Substitutions in a minibinder against a Paenibacillus thioredoxin domain

A tryptophan on one strand of the target offers a broad aromatic surface, with loops rich in proline and glycine nearby. The target is a thioredoxin domain-containing protein from Paenibacillus, possibly just one domain of it, and the binder is a helical protein of 64 residues. All structures and effects described here come from computational prediction, and none is measured in a laboratory.

Target sequence: MQSPVKKELPDFLKPQNHWMIGDYLPNITIDPQSSLKLYDLIDRYLIVAVVSTTCAPCLEAMEIVNEFIESFPGYRLVILIETDDETFERAKEAFHESALLYHVPDRVLVEELKIFGYPWSYGINIEGQIIAHATCGVRRMFMNVVEPFHRFHREIR

Starting binder: MDLNEFEILFVYAEHMQDKFSKEQLKTFRDIAKEFFKENGMDFEEFYKSFDPDFYKFLEKILNQ

Computed backbone of the complex, before any changes:
């Protein structure tokens, strides 16, 4: 049950410097050593999960995302994590072996990807256009980001 | 505004709550109450699947 609400939100509730559905997520460099860019990982689509090891709700987000990767290994997903080098090595060990995990500075995630806050996620199509976005710290909301891409995985399982 | 849009707004407001004034928090509370009223929803039914920390934020804004 849902009614449309046409009332315009007050300015303080309008994200002023954030990407929205329909925008193109910037093709950031995610691994400077290899010059790997975000769009290099797109295969028909890409789910981008953004977390930080200094963010309390990100612990749940990492569990949600890792469980998803383990349960649904065919989905195209990358994890961008803000952390230090030592903690990043431990994070690599904690995530499922198939996880795509990259250490990205806070500045890039906040200033270029313009996340609403940690944790966050985007679902982007083959052109890098945002189809869905939400926190990945709440399981149902993360699954809403994944859902548009179920059509690429219509298999019995 | 549909349910998914409201959920994203709620997460944004929860993230930004420490930067909001008391009047801004009251304004958001009124928006949330109007959304629940227009959709025939109880806030507890809405947040059954949310993390308990989001439930605490909702209680804070609705009881103030």
């Amino acid at each position: 049950m849902q009614s449309p609400v046409k009332k315009e939100l007050p300015d303080f509730l309008k994200p002023q410097n954030h990407w929205m559905i329909g925008d193109y997520l910037p093709n950031i460099t995610i691994d400077p050593q290899s010059s790997l860019k975000l769009y290099d990982l797109i295969d028909r689509y890409l789910i981008v999960a953004v977390v930080s090891t200094t963010c309390a709700p990100c612990l749940e987000a990492m569990e949600i995302v890792n469980e998803f990767i383990e349960s649904f290994p065919g989905y195209r997903l990358v994890i961008l994590i803000e952390t230090d080098d030592e903690t990043f090595e431990r994070a690599k060990e904690a995530f499922h072996e198939s996880a795509l995990l990259y250490h990205v500075p806070d500045r890039v995630l906040v200033e270029e990807l313009k996340i609403f806050g940690y944790p966050w996620s985007y679902g982007i199509n083959i052109e890098g256009q945002i189809i869905a976005h939400a926190t990945c710290g709440v399981r149902r909301m993360f699954m809403n980001v994944v859902e548009p891409f179920h059509r690429f995985h219509r298999e019995i399982r | 505004m549909d349910l998914n849009e409201f959920e994203i707004l709620f997460v944004y407001a929860e993230h930004m709550q420490d930067k909001f004034s008391k009047e801004q928090l009251k304004t958001f509370r009124d928006i949330a109450k109007e959304f629940f009223k227009e959709n025939g929803m109880d806030f507890e039914e809405f947040y059954k699947s949310f993390d308990p920390d989001f439930y605490k934020f909702l209680e804070k804004i609705l009881n103030q």

Initially, the binder's first helix lies across the target's Leu13, Phe116, Trp120 and Met141, while its second helix meets the target's Pro10, Phe12 and Leu13. Each design is compared with the parent sequence, meaning the best one so far.

1. The first design has methionine in place of Leu9, which touches the target's Leu9 and Leu13, and tyrosine in place of Phe50, which rests on the target's Val138 and Met141. Predicted affinity is much higher, and this becomes the parent sequence. Met9 keeps the same partners, but the pose shifts. Tyr50 meets the target's Pro57, Pro119, Thr135, Gly137 and Val138 and hydrogen-bonds to the Tyr118 backbone. The binder's Glu7 gives up a salt bridge with Arg140 and reaches Trp120. The added hydroxyl may favor this pose, although Met9 could also contribute.

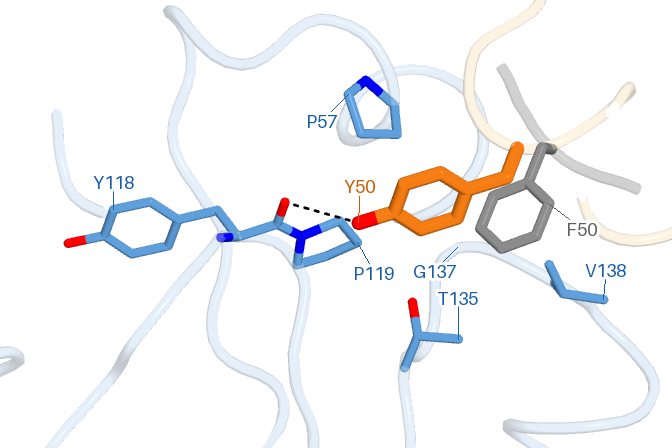
Tyrosine in place of Phe50 near the target's Pro57, Tyr118 and Val138, with the old binder laid onto the new pose, the old side chain gray, the new one orange and target residues blue. Throughout, dashed lines are the polar contacts of just the one model drawn; only those that persist from model to model count as bonds in the text.

2. Threonine goes in place of Val11, which packs against the target's Phe116, Gly117 and Trp120, and tyrosine in place of Phe20, a loop residue on the target's Phe12 and Leu13. The pair is predicted to bind worse. Both keep their partners, and Tyr20 adds a hydrogen bond to the Phe12 backbone. However, the binder's Glu7 loses Thr135 and its Tyr50 loses Pro57, suggesting a looser fit elsewhere.

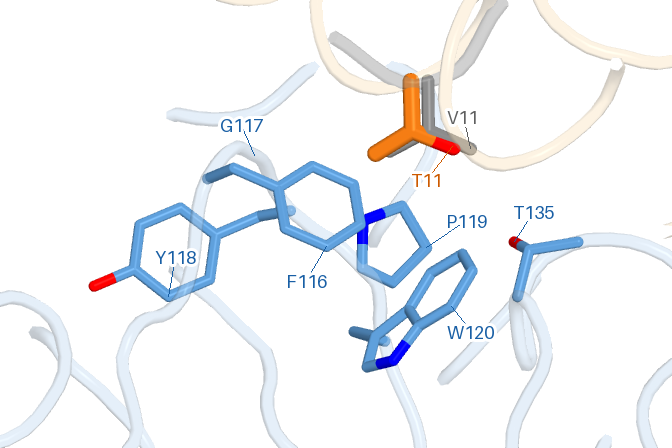
Threonine in place of Val11, with the target's Phe116, Gly117 and Trp120.

3. This design puts alanine in place of Gln24, a second-helix contact with the target's Phe12, and tyrosine in place of Phe46, which lies against the target's Arg140. The modelled interface deteriorates sharply, leaving no reliable pose. Alanine may be too short to cover Phe12, or the tyrosine hydroxyl may fit poorly.

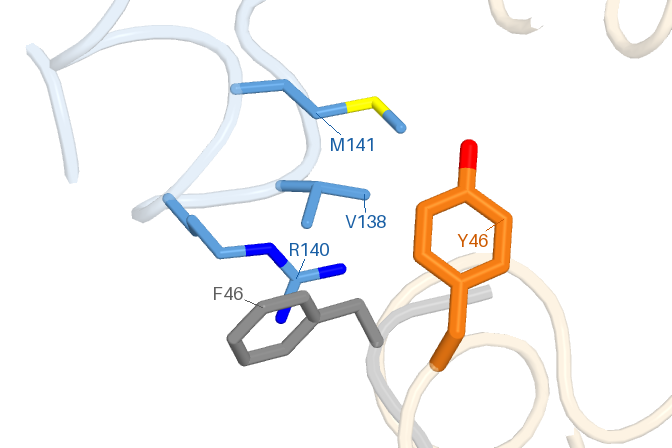
Tyrosine in place of Phe46, with the target's Val138, Arg140 and Met141.

4. The binder's Glu7 touches the target's Trp120, Ala134 and Thr135 and hydrogen-bonds to the Thr135 backbone. With phenylalanine in place of Glu7 and tyrosine in place of Phe20, the contact with target Phe12 and Leu13, predicted affinity is far lower. The binder cannot be placed with confidence. Phenylalanine cannot make a side-chain hydrogen bond like glutamate's, but this pair does not show which substitution is responsible.

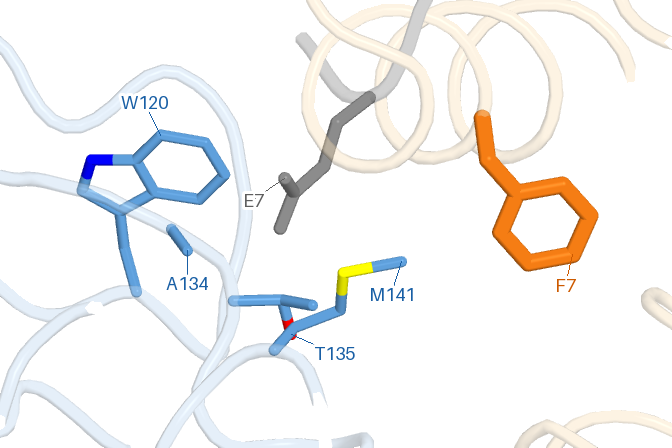
Phenylalanine in place of Glu7, overlaid on the parent pose beside the target's Trp120, Ala134 and Thr135.

5. Leucine in place of Val11 enlarges the side chain facing the target's Phe116, Gly117 and Trp120, while glycine in place of Phe20 removes the ring on the target's Phe12 and Leu13. The combination is predicted to be strongly deleterious, and no dependable pose emerges. Crowding at the first position and lost hydrophobic cover at the second are both plausible causes.

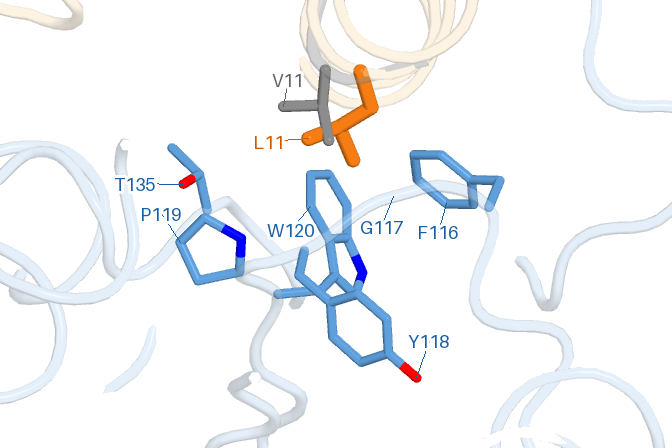
Leucine in place of Val11, overlaid on the parent pose beside the target's Phe116, Gly117 and Trp120.

6. The binder's Val11 and His15, a helical turn apart, both touch the target's Phe116 and Gly117. With threonine in place of Val11 and arginine in place of His15, the design is predicted to bind much worse. Its position on the target is uncertain. Altering neighbors together may unsettle their shared contact with this loop.

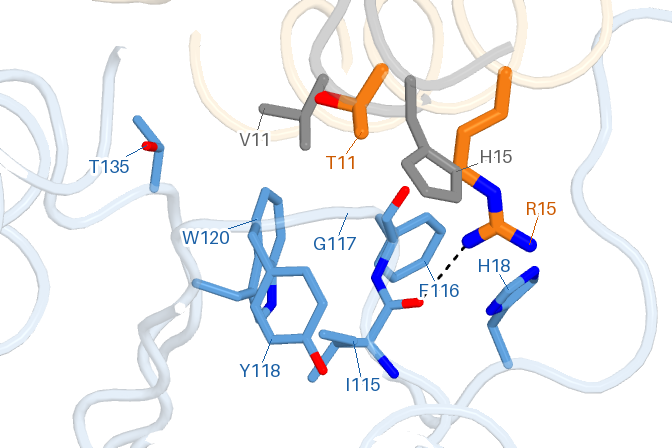
Threonine in place of Val11 and arginine in place of His15, with the target's Phe116, Gly117 and Trp120.

7. Next come phenylalanine in place of Glu7, by the target's Trp120, Ala134 and Thr135, and arginine in place of His15, by its Phe116 and Gly117. The modelled interface improves, giving a new parent sequence. Phe7 packs against the target's Trp120, Thr135, Val138 and Met141, a largely nonpolar patch suited to a ring. Arg15 forms a salt bridge with the target's Asp106. Added burial and charge pairing probably explain the gain. Each substitution fares badly with a different partner in designs 4 and 6, so the combination matters.

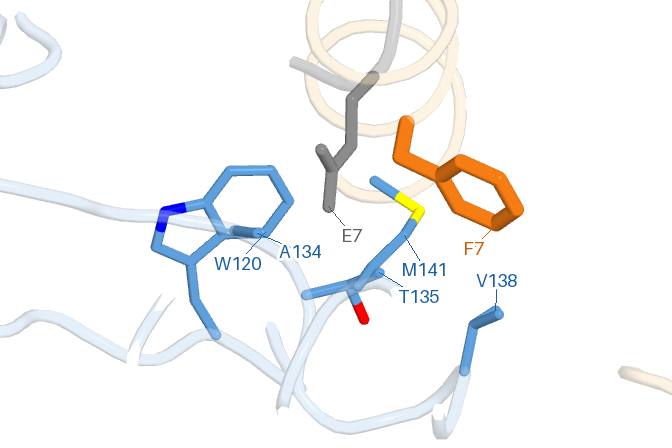
Phenylalanine in place of Glu7, with the target's Trp120, Thr135, Val138 and Met141.

8. Arginine goes in place of Gln24, on the target's Phe12, and proline in place of Asp53, which only grazes the target's Ala56. Predicted affinity is lower. Arg24 still meets Phe12 and Pro53 packs on Ala56, but the binder's Asn4 loses Trp120 and its Asp51 loses Pro57. Proline's rigid backbone might displace the neighboring loop, though arginine may share the blame.

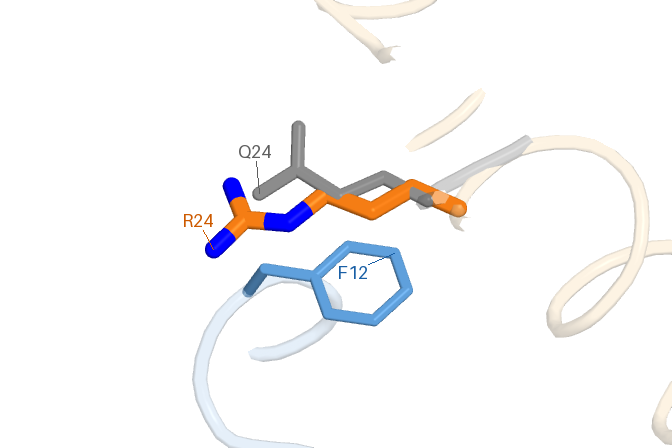
Arginine in place of Gln24, with the target's Phe12.

9. This design carries valine in place of Gln24, against the target's Phe12, and leucine in place of Asp51, a loop residue touching the target's Pro57. It is predicted to bind far worse and has no trustworthy pose. Valine is a poorer helix former than glutamine, and aspartate often stabilizes turns, so the cost could lie in the binder's own shape.

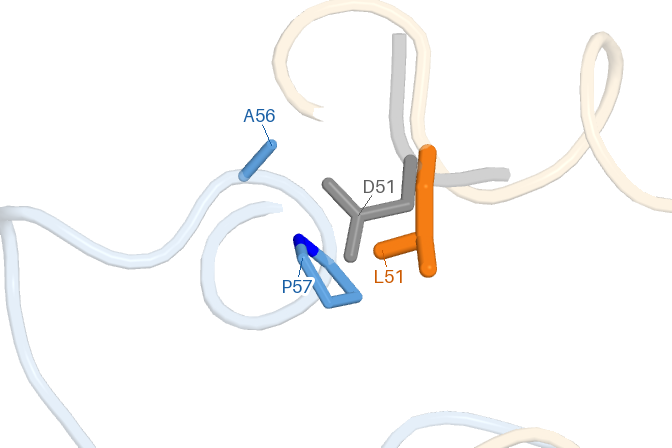
Leucine in place of Asp51, overlaid on the parent pose beside the target's Ala56 and Pro57.

10. The binder's Tyr12 spans the target's Leu13, Lys14, Pro15 and Phe116. Phenylalanine in place of Tyr12 is combined with methionine in place of Asp51, the contact with target Pro57. The modelled interface deteriorates. Both new residues keep the old partners, so the contacts do not explain the decline.

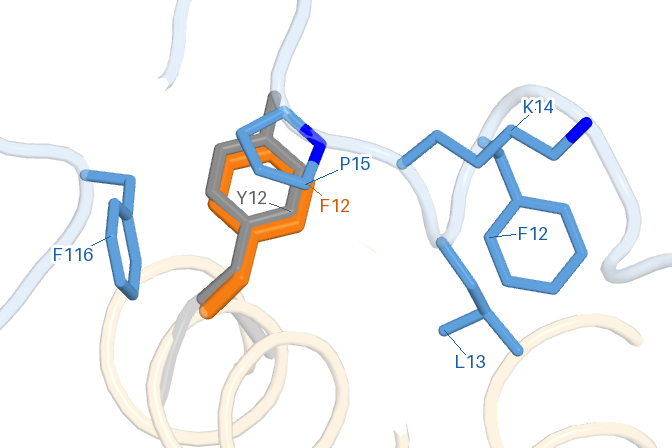
Phenylalanine in place of Tyr12, with the target's Leu13, Lys14, Pro15 and Phe116.

11. Phenylalanine goes in place of Leu3, which packs on the target's Met141, and glutamine in place of Glu14, which lightly brushes the target's Ala56, Pro57 and Tyr118. The pair is predicted to be beneficial and joins the parent sequence. Phe3 stays on Met141, while Gln14 has no persistent target contact. An aromatic face may suit methionine's sulfur, or removing a negative charge may help; their effects cannot be separated here.

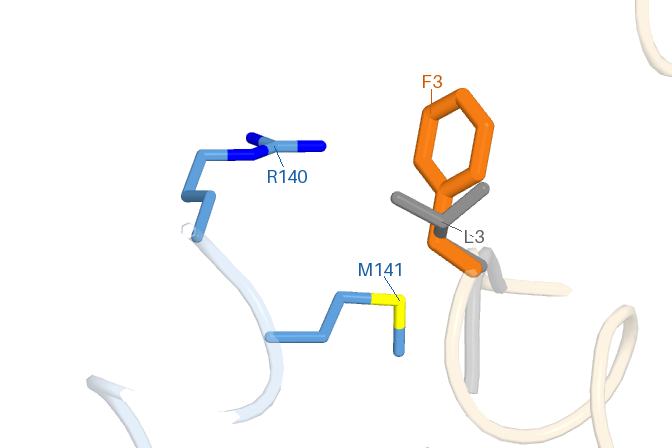
Phenylalanine in place of Leu3, with the target's Arg140 and Met141.

12. Glutamine in place of Met16, which has no lasting target contact, accompanies tyrosine in place of Phe20, on the target's Phe12 and Leu13. Predicted affinity is about the same, and the parent sequence stays. Gln16 likewise makes no regular contact. Tyr20 keeps the packing and hydrogen-bonds to the Phe12 backbone, a gain perhaps offset by the cost of taking its hydroxyl out of water.

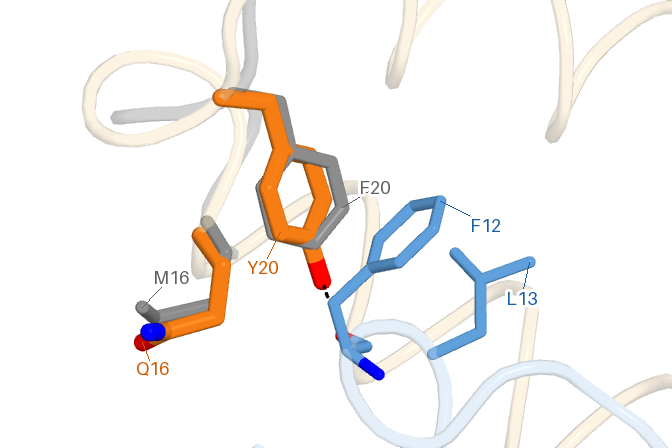
Tyrosine in place of Phe20 and glutamine in place of Met16, with the target's Phe12 and Leu13.

13. The substitutions are glycine in place of Phe3, on the target's Met141, and tyrosine in place of Val11, now against the target's Phe116, Gly117, Tyr118 and Trp120. They are predicted to be severely deleterious, with no credible pose. Glycine removes packing and may fray the helix, while tyrosine is probably too bulky for valine's space.

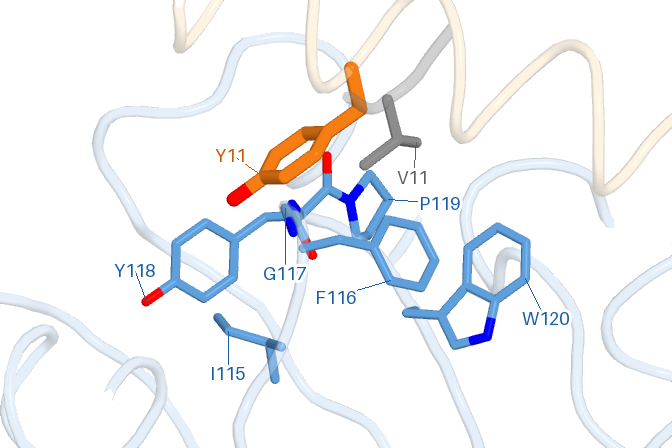
Tyrosine in place of Val11, overlaid on the parent pose beside the target's Phe116, Gly117, Tyr118 and Trp120.

14. The pair from design 2 returns on the current parent sequence: threonine in place of Val11, by the target's Phe116 to Tyr118 and Trp120, and tyrosine in place of Phe20, by its Phe12 and Leu13. It is predicted to be neutral and is not kept. Thr11 loses Trp120, while Tyr20 hydrogen-bonds to the Phe12 backbone and the binder's Tyr50 to Thr135. The intervening substitutions apparently make the interface more tolerant of this pair.

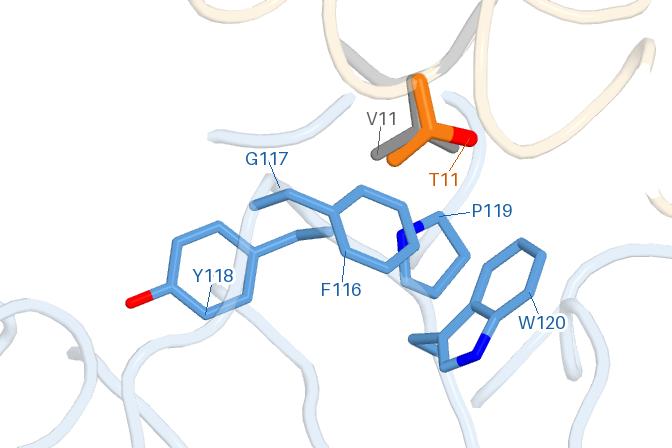
Threonine in place of Val11, with the target's Phe116, Gly117, Tyr118 and Trp120.

15. Lysine goes in place of Tyr12, which covers the target's Leu13 to Pro15 and Phe116, and also in place of Thr27, which touches the target's Phe12. Predicted affinity is much lower. Lys12 hydrogen-bonds to the backbone of the target's Phe12 and Lys14 but abandons Pro15 and Phe116, and the binder's Val11 loses Trp120. Lys27 meets Pro10 and Phe12. Charged chains are probably poor replacements on this hydrophobic surface.

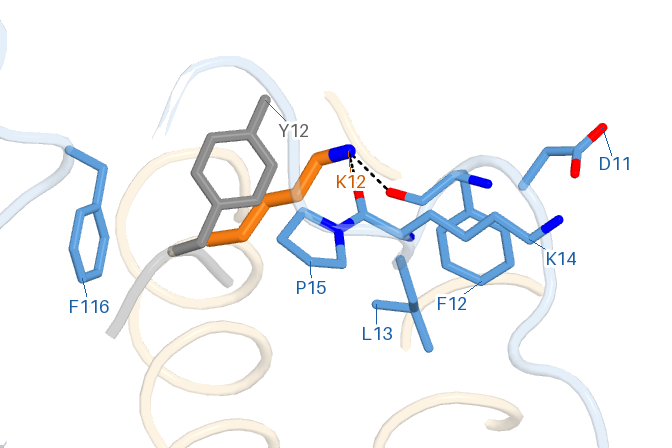
Lysine in place of Tyr12, with the target's Phe12, Leu13, Lys14, Pro15 and Phe116.

16. Threonine in place of Val11, facing the target's Phe116 to Tyr118 and Trp120, is paired with isoleucine in place of Leu58, which makes no consistent target contact. The modelled interface is essentially unchanged, so neither is adopted. Thr11 again loses Trp120 but retains the loop, probably because its shape resembles valine's. Ile58 remains without a steady partner.

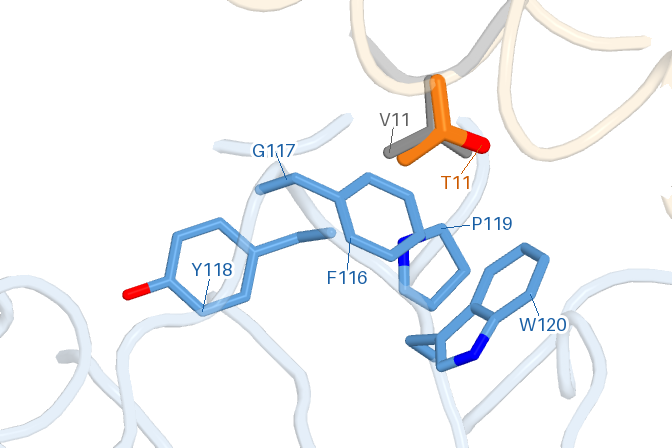
Threonine in place of Val11, beside the target's Phe116, Gly117, Tyr118 and Trp120.

17. Tryptophan goes in place of Tyr12, on the target's Leu13 to Pro15 and Phe116, and tyrosine in place of Phe20, on its Phe12 and Leu13. The design is predicted to bind about as well as the parent sequence, which is retained. Both rings keep their packing and hydrogen-bond to the target's Phe12 backbone, while the binder's Arg15 loses Gly117. The larger ring appears to fit, without evident benefit.

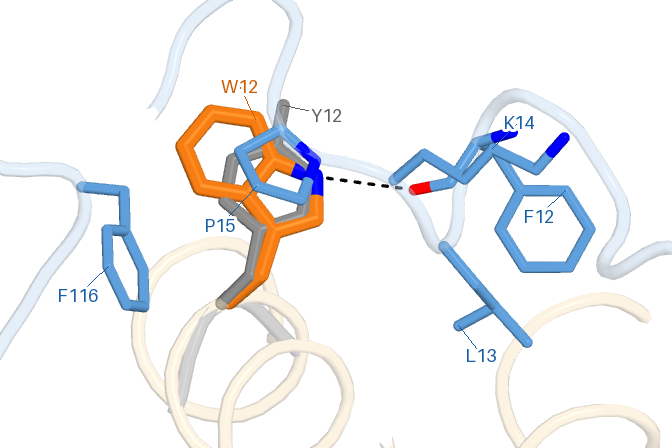
Tryptophan in place of Tyr12, with the target's Phe12, Leu13, Pro15 and Phe116.

The best overall is design 11, predicted to bind far better than the start and with a confidently modelled interface. It carries Met9 and Tyr50 from design 1, Phe7 and Arg15 from design 7, and its own Phe3 and Gln14.

Final binder: MDFNEFFIMFVYAQRMQDKFSKEQLKTFRDIAKEFFKENGMDFEEFYKSYDPDFYKFLEKILNQ

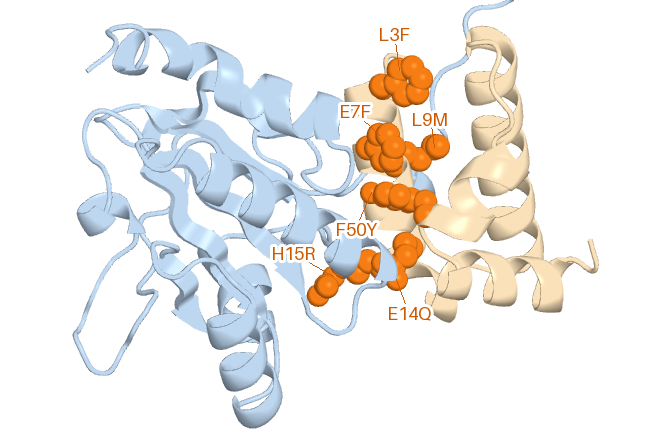
The whole final complex, with the target pale blue, the binder pale orange and side chains that differ from the start as orange spheres.

The predictions favor a largely hydrophobic first helix on the binder. Phenylalanines at positions 3 and 7 cover the target's Met141, with Phe7 and Ile8 against Trp120. Position 11 suits a small branched residue beside the target's Gly117, either valine or, in the later parent sequence, threonine. Position 12 suits tyrosine or tryptophan over the target's Pro15 and Phe116, and arginine at 15 reaches the target's Asp106.

On the flanks, the predictions favor Met9 on the target's Leu9 and Leu13, an aromatic ring at 20 on its Phe12 and Leu13, and Tyr50 against its Pro57, Gly137 and Val138. The binder's Gln24 and Asp51 are best left alone, since every design replacing either has lower predicted affinity. The modelled results also argue against larger residues at 11, glycine at 3 or 20, and lysines at 12 and 27. Extra hydrogen bonds do not guarantee a predicted gain. Because every substitution here comes in a pair, these preferences are inferences that can shift with the surrounding sequence.